User: The target is an acylphosphatase from Actinomycetota: MENNSQDTALIRRRLLISGRVQGVWFRDSCSAQARENGVFGWVRNTPNGAVEAVFEGAPEDVERLIEWSKSGPTHAVVESVEVEIEEHEGLSEFWIK
The starting design is a 63-residue minibinder: KIVWRNKKAKALTKEELMADFLEASAEELERKAKNASPKELEKIFESMAEAFEDLLRQLKKLD

Predicted starting complex, target first:
């Protein structure tokens, strides 16, 4: 009995989301989306007006959340999303920092 | 590093930012305050205060 898990399928991505993304409840919406997609990580506002996030999970789930981040909540105007690959850390929660 | 950019993003005028903030605030209240406990209401007001500070920063940049 082997194949209990296939942990090589999990990924981690760091996003920097720029535009009119603070003051539009981006972090709250991002948290809800992460929860709906089974994605772990965190989201925060940066001092220079961007939103930074880390997403960990199955590749298709993380990619779905990255795609959502290109639009964000209704009142966001996302100008760019930068995505960096990082080494998976094994997060098991999603929180707003 | 992969970068996606929005080809159609436009800056909002001050009037558009104000109107948009009011609309977003009303929607947030409607969504979250309907059955909120007192403790949940405190968090909602804190988030609205934070959003207002963000609005003020954006308005100042348009001066």
């Amino acid at each position: 009995m082997e194949n209990n898990s296939q942990d090589t399928a999990l990924i981690r991505r760091r996003l920097l989301i720029s535009g009119r993304v603070q003051g539009v409840w981006f972090r709250d919406s991002c948290s809800a989306q992460a929860r709906e997609n089974g994605v772990f990580g965190w989201v925060r506002n940066t001092p220079n007006g961007a939103v930074e996030a880390v997403f960990e999970g199955a590749p298709e789930d993380v990619e779905r959340l990255i795609e959502w981040s290109k639009s964000g909540p209704t009142h966001a105007v996302v100008e760019s999303v930068e995505v960096e690959i990082e080494e998976h850390e094994g997060l098991s929660e999603f929180w707003i920092k | 590093k992969i970068v996606w950019r929005n080809k159609k993003a436009k800056a909002l005028t001050k009037e558009e930012l104000m109107a948009d903030f009011l609309e977003a605030s009303a929607e947030e209240l409607e969504r979250k305050a309907k059955n909120a406990s007192p403790k949940e209401l405190e968090k909602i007001f804190e988030s609205m205060a934070e959003a207002f500070e963000d609005l003020l920063r954006q308005l100042k940049k348009l001066d």
How does it sit?

Model: Structures and binding changes here all come from computation on predicted interfaces, not from measurement. The binder's opening strand pairs with the target's strand around V81 and V83, laying binder W4 against target K70, S80 and V81. Its first helix lies along target R20, H75 and W25, and its second meets target Q22, G23, W25 and R27.

User: What verdict would you give K1F/V3Y/R5K?

Model: Unfavourable; predicted binding goes down. Binder K1 forms a salt bridge with target E82, V3 packs against that glutamate, and R5 only grazes the target. Two aromatic rings may suit this acidic strand poorly, but the variant cannot be placed reliably.

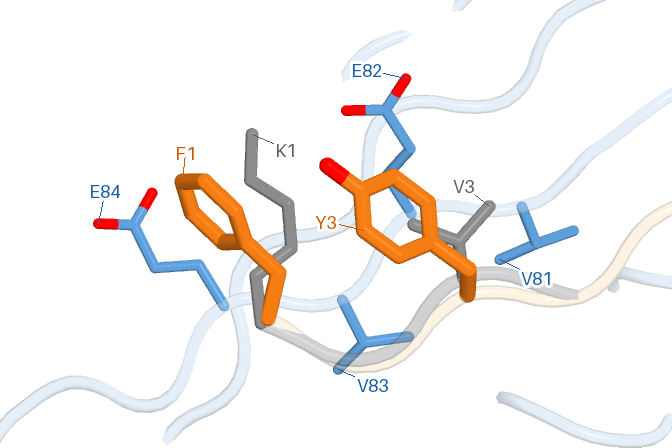
K1F and V3Y beside target V81 to E84, with old side chains gray, new ones orange and target residues blue. Only one of the repeated predictions is pictured each time, with dashes for its possible hydrogen bonds; the discussion ignores those that don't recur across predictions.

User: Does K1H reduce the binder's hold?

Model: No, the predicted hold is about the same. Histidine replaces the salt bridge to target E82 with a hydrogen bond, so a full positive charge seems dispensable here. The starting design remains the current lead.

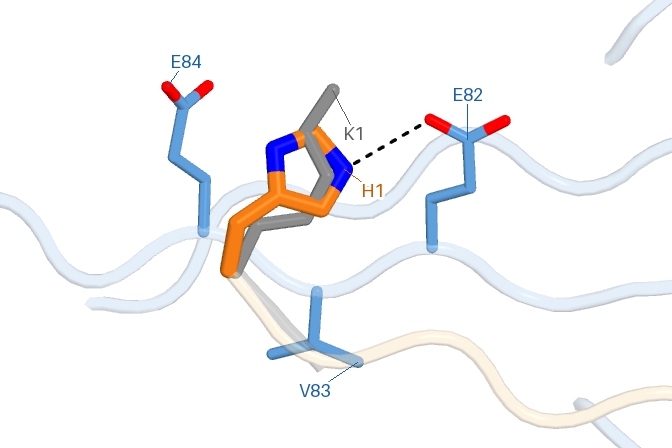
K1H beside target E82, V83 and E84.

User: Would A9D/D20N/E27D outcompete the current lead?

Model: No, it is predicted to lose, and its pose is uncertain. A9D puts an acid where the binder touches target E79, D20N removes the charge that pairs with target R20, and E27D shortens a side chain that hydrogen-bonds to target H75. Any could contribute.

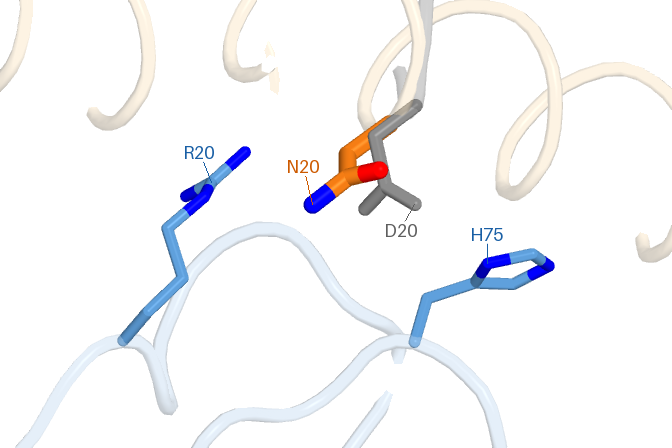
D20N near target R20 and H75.

User: How does E28M affect the bound state?

Model: The modelled bound state is stabilised. Binder E28 hydrogen-bonds to target W25 but sits close to the like charge of target D28. Methionine gives up that bond and keeps the packing, while binder K32 and I44 also settle against the ring. Less repulsion and a greasier surface probably outweigh the losses, which include binder D20's contact with target H75. This becomes the current lead.

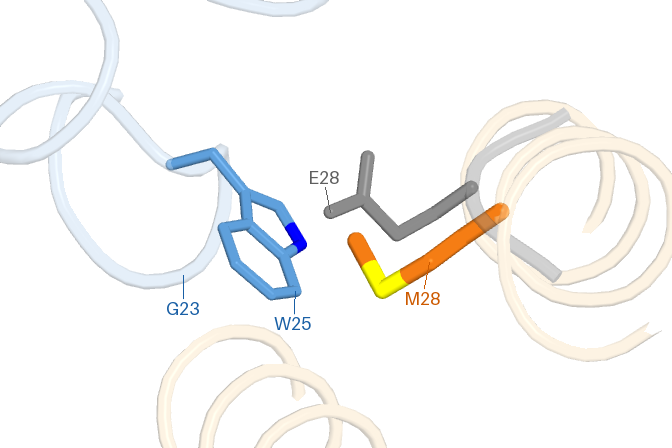
E28M near target G23 and W25, with the old binder laid onto the new pose.

User: What is your verdict on L17M?

Model: Unfavourable; computed binding drops. Binder L17 rests against target R20. Flexible methionine may fit less snugly than branched leucine, though no dependable pose shows this.

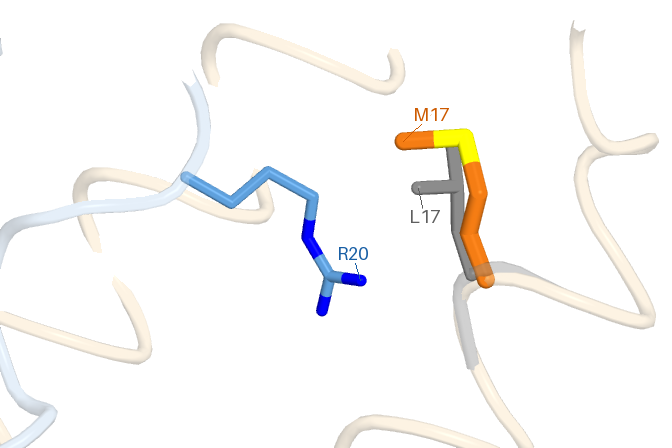
L17M near target R20, with the variant laid onto the earlier design's pose.

User: Does K1E/I2S/E50Y weaken the hold?

Model: Yes, the predicted hold is greatly reduced, with no trustworthy placement. K1E brings an acid toward target E82 and E84. I2S may loosen the strand whose backbone pairs with target V83, and E50Y removes the charge bridging to target R27. Their shares cannot be separated.

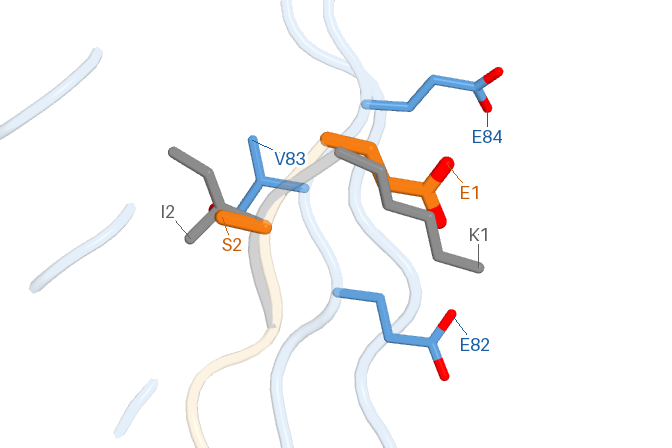
K1E and I2S beside target E82, V83 and E84.

User: Would Q58E beat the current lead?

Model: No, it is predicted to lose by a wide margin. Binder Q58 packs against target R20, where an acid might seem welcome. The variant has no reliable pose, and the old contact doesn't explain the loss.

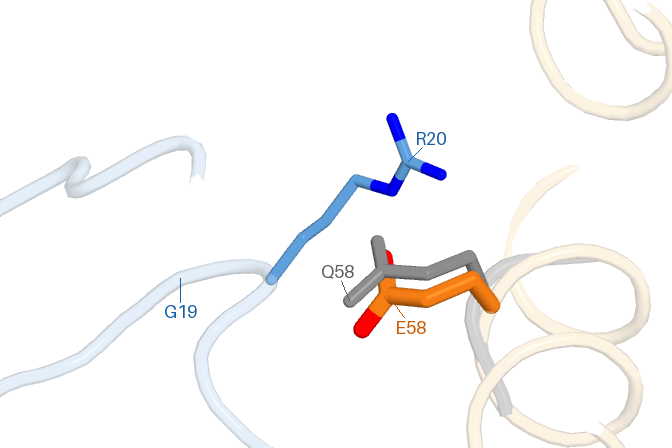
Q58E near target G19 and R20, with the variant laid onto the earlier design's pose.

User: How would you characterise the impact of I44Y?

Model: The predicted bound state is destabilised. Tyrosine touches target W25 as isoleucine does, and binder D20 even regains its hydrogen bond to target H75. The contacts give no clear cause; perhaps the ring is too bulky or polar here.

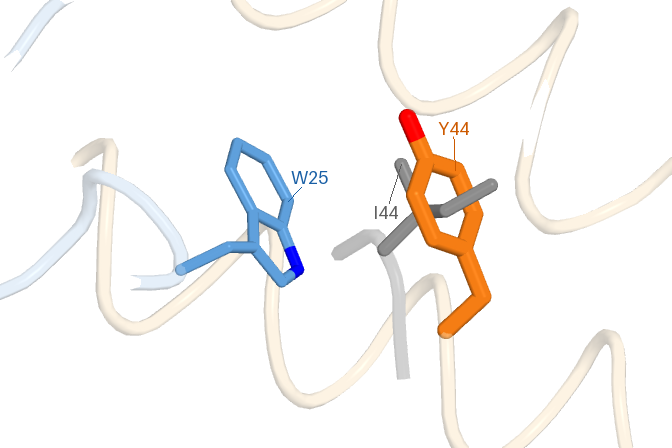
I44Y beside target W25.

User: How do you judge W4S/L17G/R57Y?

Model: Very unfavourable; predicted binding falls sharply, and the placement is doubtful. W4S removes the large ring covering target K70, S80 and V81. L17G strips the side chain meeting target R20 and may weaken the helix, while R57Y replaces a hydrogen-bond partner of target Q22. No single edit can be blamed.

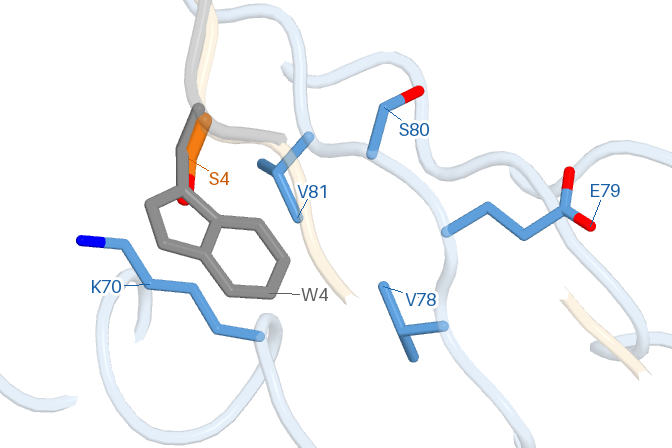
W4S near target K70 and V78 to V81.

User: Does D20E/F21L/M28I loosen the hold?

Model: Yes, the modelled hold is reduced. Binder position 20 trades its salt bridge with target R20 for a hydrogen bond to target H75, and binder Q58 also leaves that arginine. Position 21 still only brushes it, and I28 still meets target W25. Lost contact with the arginine is one possible cause.

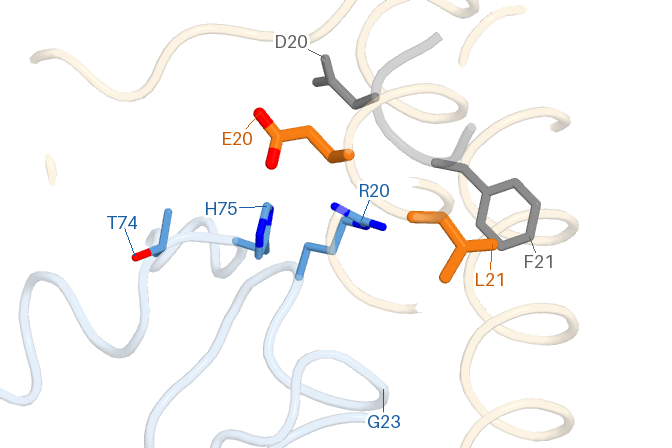
D20E and F21L near target R20, G23, T74 and H75.

User: Would K1R/L12R/A51Y outcompete the current lead?

Model: No, it is expected to lose. K1R keeps the charge facing target E82, but L12R adds a positive charge near target R20, and A51Y puts a large ring where alanine sits against target G23. Repulsion or crowding is plausible, though the pose is unresolved.

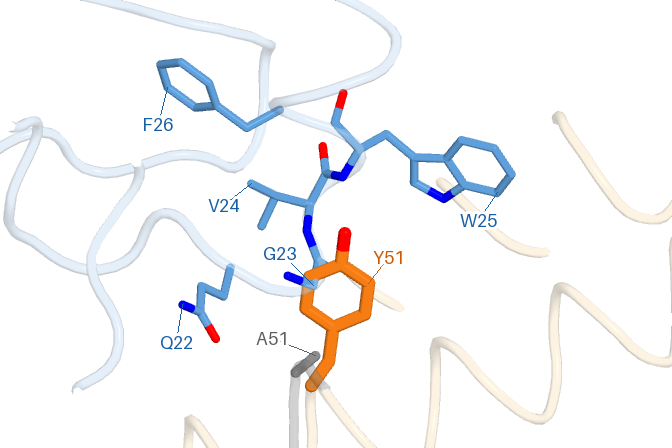
A51Y near target Q22 to F26, with the variant laid onto the earlier design's pose.

User: What does N6D/E50K/Q58E do to the bound state?

Model: It is predicted to be destabilised, with no convincing pose. Binder N6 hydrogen-bonds to the backbone of target V78 and lies against E79, which could repel aspartate. E50K reverses the charge paired with target R27, and Q58E already fares badly alone.

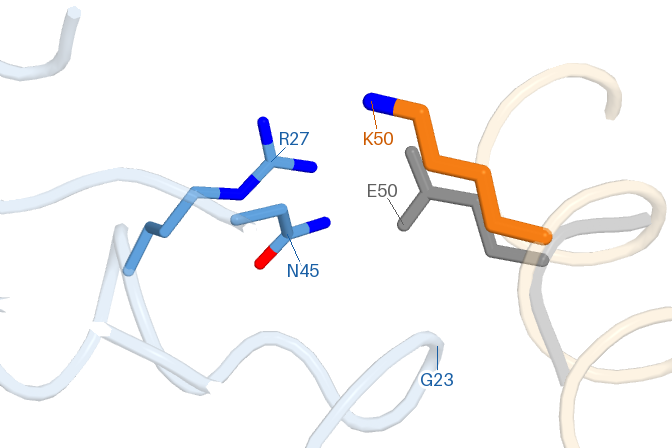
E50K near target G23, R27 and N45, with the variant laid onto the earlier design's pose.

User: What verdict would you give E27Q/K32L/D54N?

Model: Unfavourable; predicted binding declines. In the current lead, binder E27 hydrogen-bonds to target H75, K32 packs on target W25, and D54 skims the region around target Q22. All three edits remove charges, but without a settled pose the cause stays open.

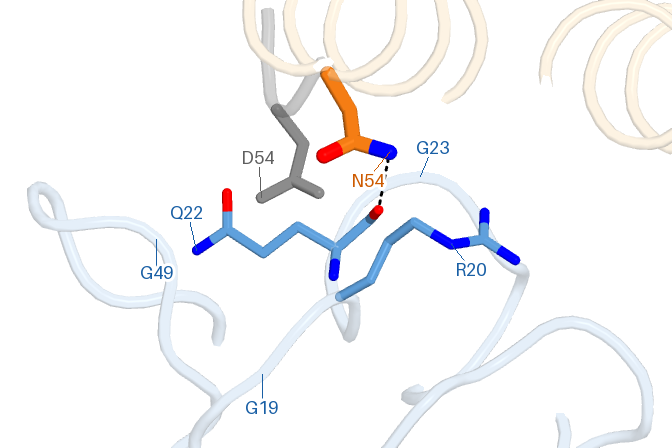
D54N near target G19, R20, Q22, G23 and G49.

User: Does K1H/M48A/A51N reduce the hold?

Model: No, the predicted hold becomes much firmer, and the pose shifts. Binder N51 keeps alanine's contact with target G23, packs against W25, and hydrogen-bonds to the W25 backbone and to target D28. Binder A48 touches W25, where methionine has no steady contact in the previous lead. Binder W4 and A9 gain contacts with target V78 and V77, although H1 loses lysine's salt bridge and L17 and D20 let go of target R20.

Since K1H alone is neutral on the starting design, the helix edits probably matter more, but neither is isolated. All three carry forward into the current lead.

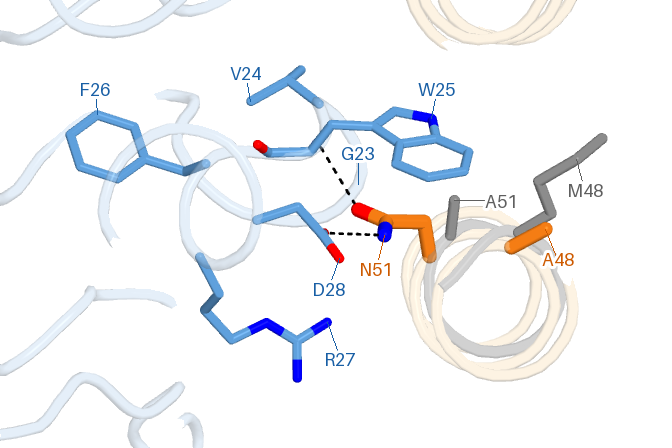
A51N and M48A near target G23 to D28, with the old binder laid onto the new pose.

User: Would D20R/L29F/S47A outcompete the current lead?

Model: No, the prediction has it losing. The new arginine hydrogen-bonds to the backbone of target H75, and binder F29 just reaches target W25. However, S47A removes a hydroxyl bonded to target D28, and binder A9 loses its contacts with target V77 and the E79 backbone. Those losses may outweigh the gains.

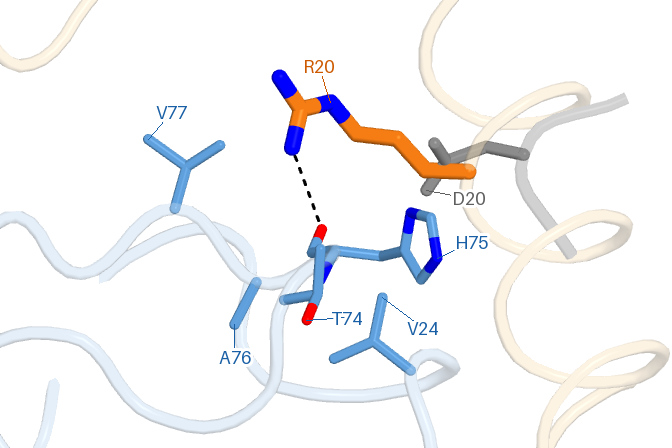
D20R near target V24 and T74 to V77.

User: What is the impact of S25T/L29F/I44L on the bound state?

Model: The computed bound state is stabilised. Binder T25 keeps serine's hydrogen bond and packing with target W25 while adding a methyl group. Binder F29 and L44 both pack on that ring, which their predecessors hardly reach. Fuller burial of the tryptophan is the likely reason, with credit shared. This becomes the current lead.

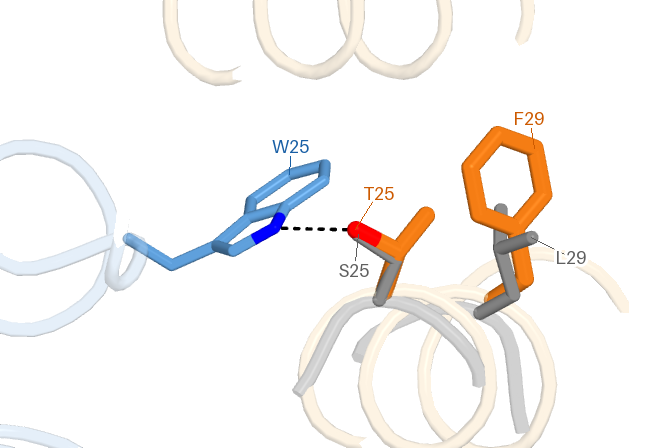
S25T and L29F around target W25.

User: What is your verdict on H1E/D20R/E23L?

Model: Unfavourable; modelled binding goes down. Binder E1 sits near the like charges of target E82 and E84. The arginine and leucine both keep contact with target H75, but binder K8 and A9 lose contacts around target V77 and E79. Repulsion and a disturbed loop could both contribute.

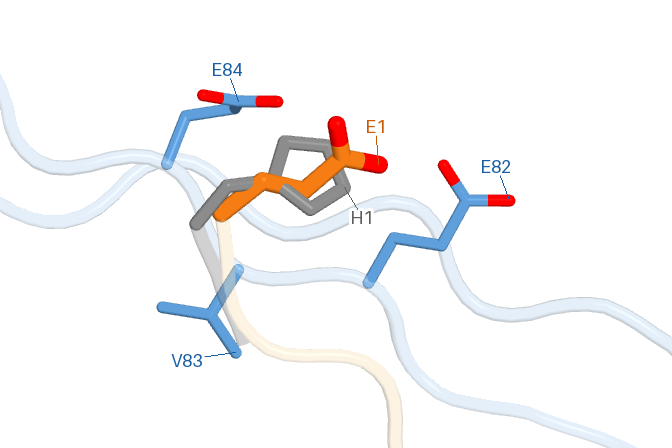
H1E beside target E82, V83 and E84.

User: Does L12R/L44I/R57Q weaken the hold?

Model: Yes, the predicted hold is reduced. Binder R12 gains a salt bridge to target E79, and binder E16 and D20 pair with target R20. Yet I44 draws back from target W25, Q57 makes no steady contact, and the K8 and A9 loop contacts slip again. Extra salt bridges apparently fail to compensate.

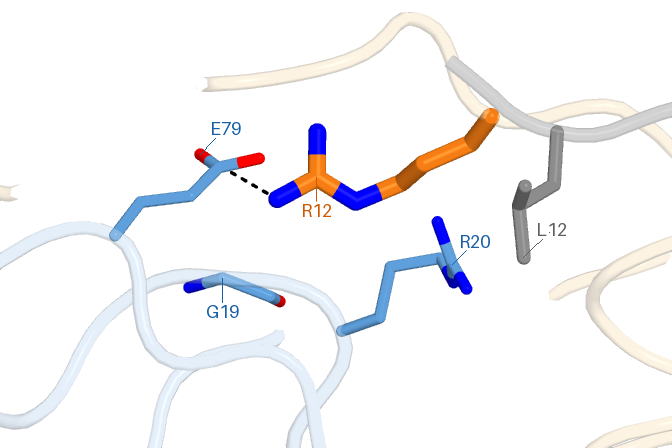
L12R near target G19, R20 and E79, with the old binder laid onto the new pose.

User: Would R5N outcompete the current lead?

Model: Plausibly not; they are predicted to be evenly matched. Both side chains merely graze target E79 and S80, so little seems to depend on this position. The current lead stays.

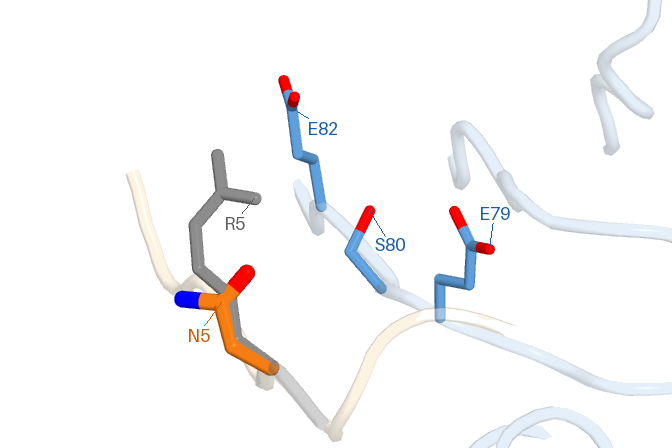
R5N near target E79, S80 and E82.

User: Which design comes out best overall?

Model: The one carrying K1H/S25T/E28M/L29F/I44L/M48A/A51N, which has a confidently modelled interface and is predicted to bind far better than the start: HIVWRNKKAKALTKEELMADFLEATAEMFERKAKNASPKELEKLFESAAENFEDLLRQLKKLD

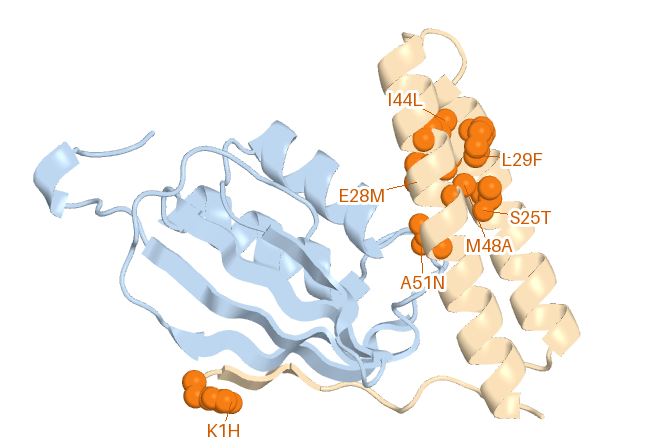
The whole final complex, target pale blue and binder pale orange, with side chains that differ from the start as orange spheres.

User: What does this target want from a binder?

Model: The predictions favour enclosing target W25 with mostly nonpolar side chains: binder M28, F29, L44 and A48, plus a hydrogen bond from T25. Beside them they favour small polar groups, with binder S47 and N51 bonding to target D28, and acids at binder 50 and 54 facing target R27.

They also favour keeping the strand pairing, the large ring of binder W4, the close fit of A9 against target V77 and E79, and binder E27's hydrogen bond to target H75. Position 1 accepts lysine or histidine, and position 5 arginine or asparagine.

They disfavour glutamate at binder 28 or 58, tyrosine at 44 and methionine at 17. Combined edits also suggest, less certainly, avoiding an acid at position 1, a bulky ring at 51 and arginine at 12 or 20.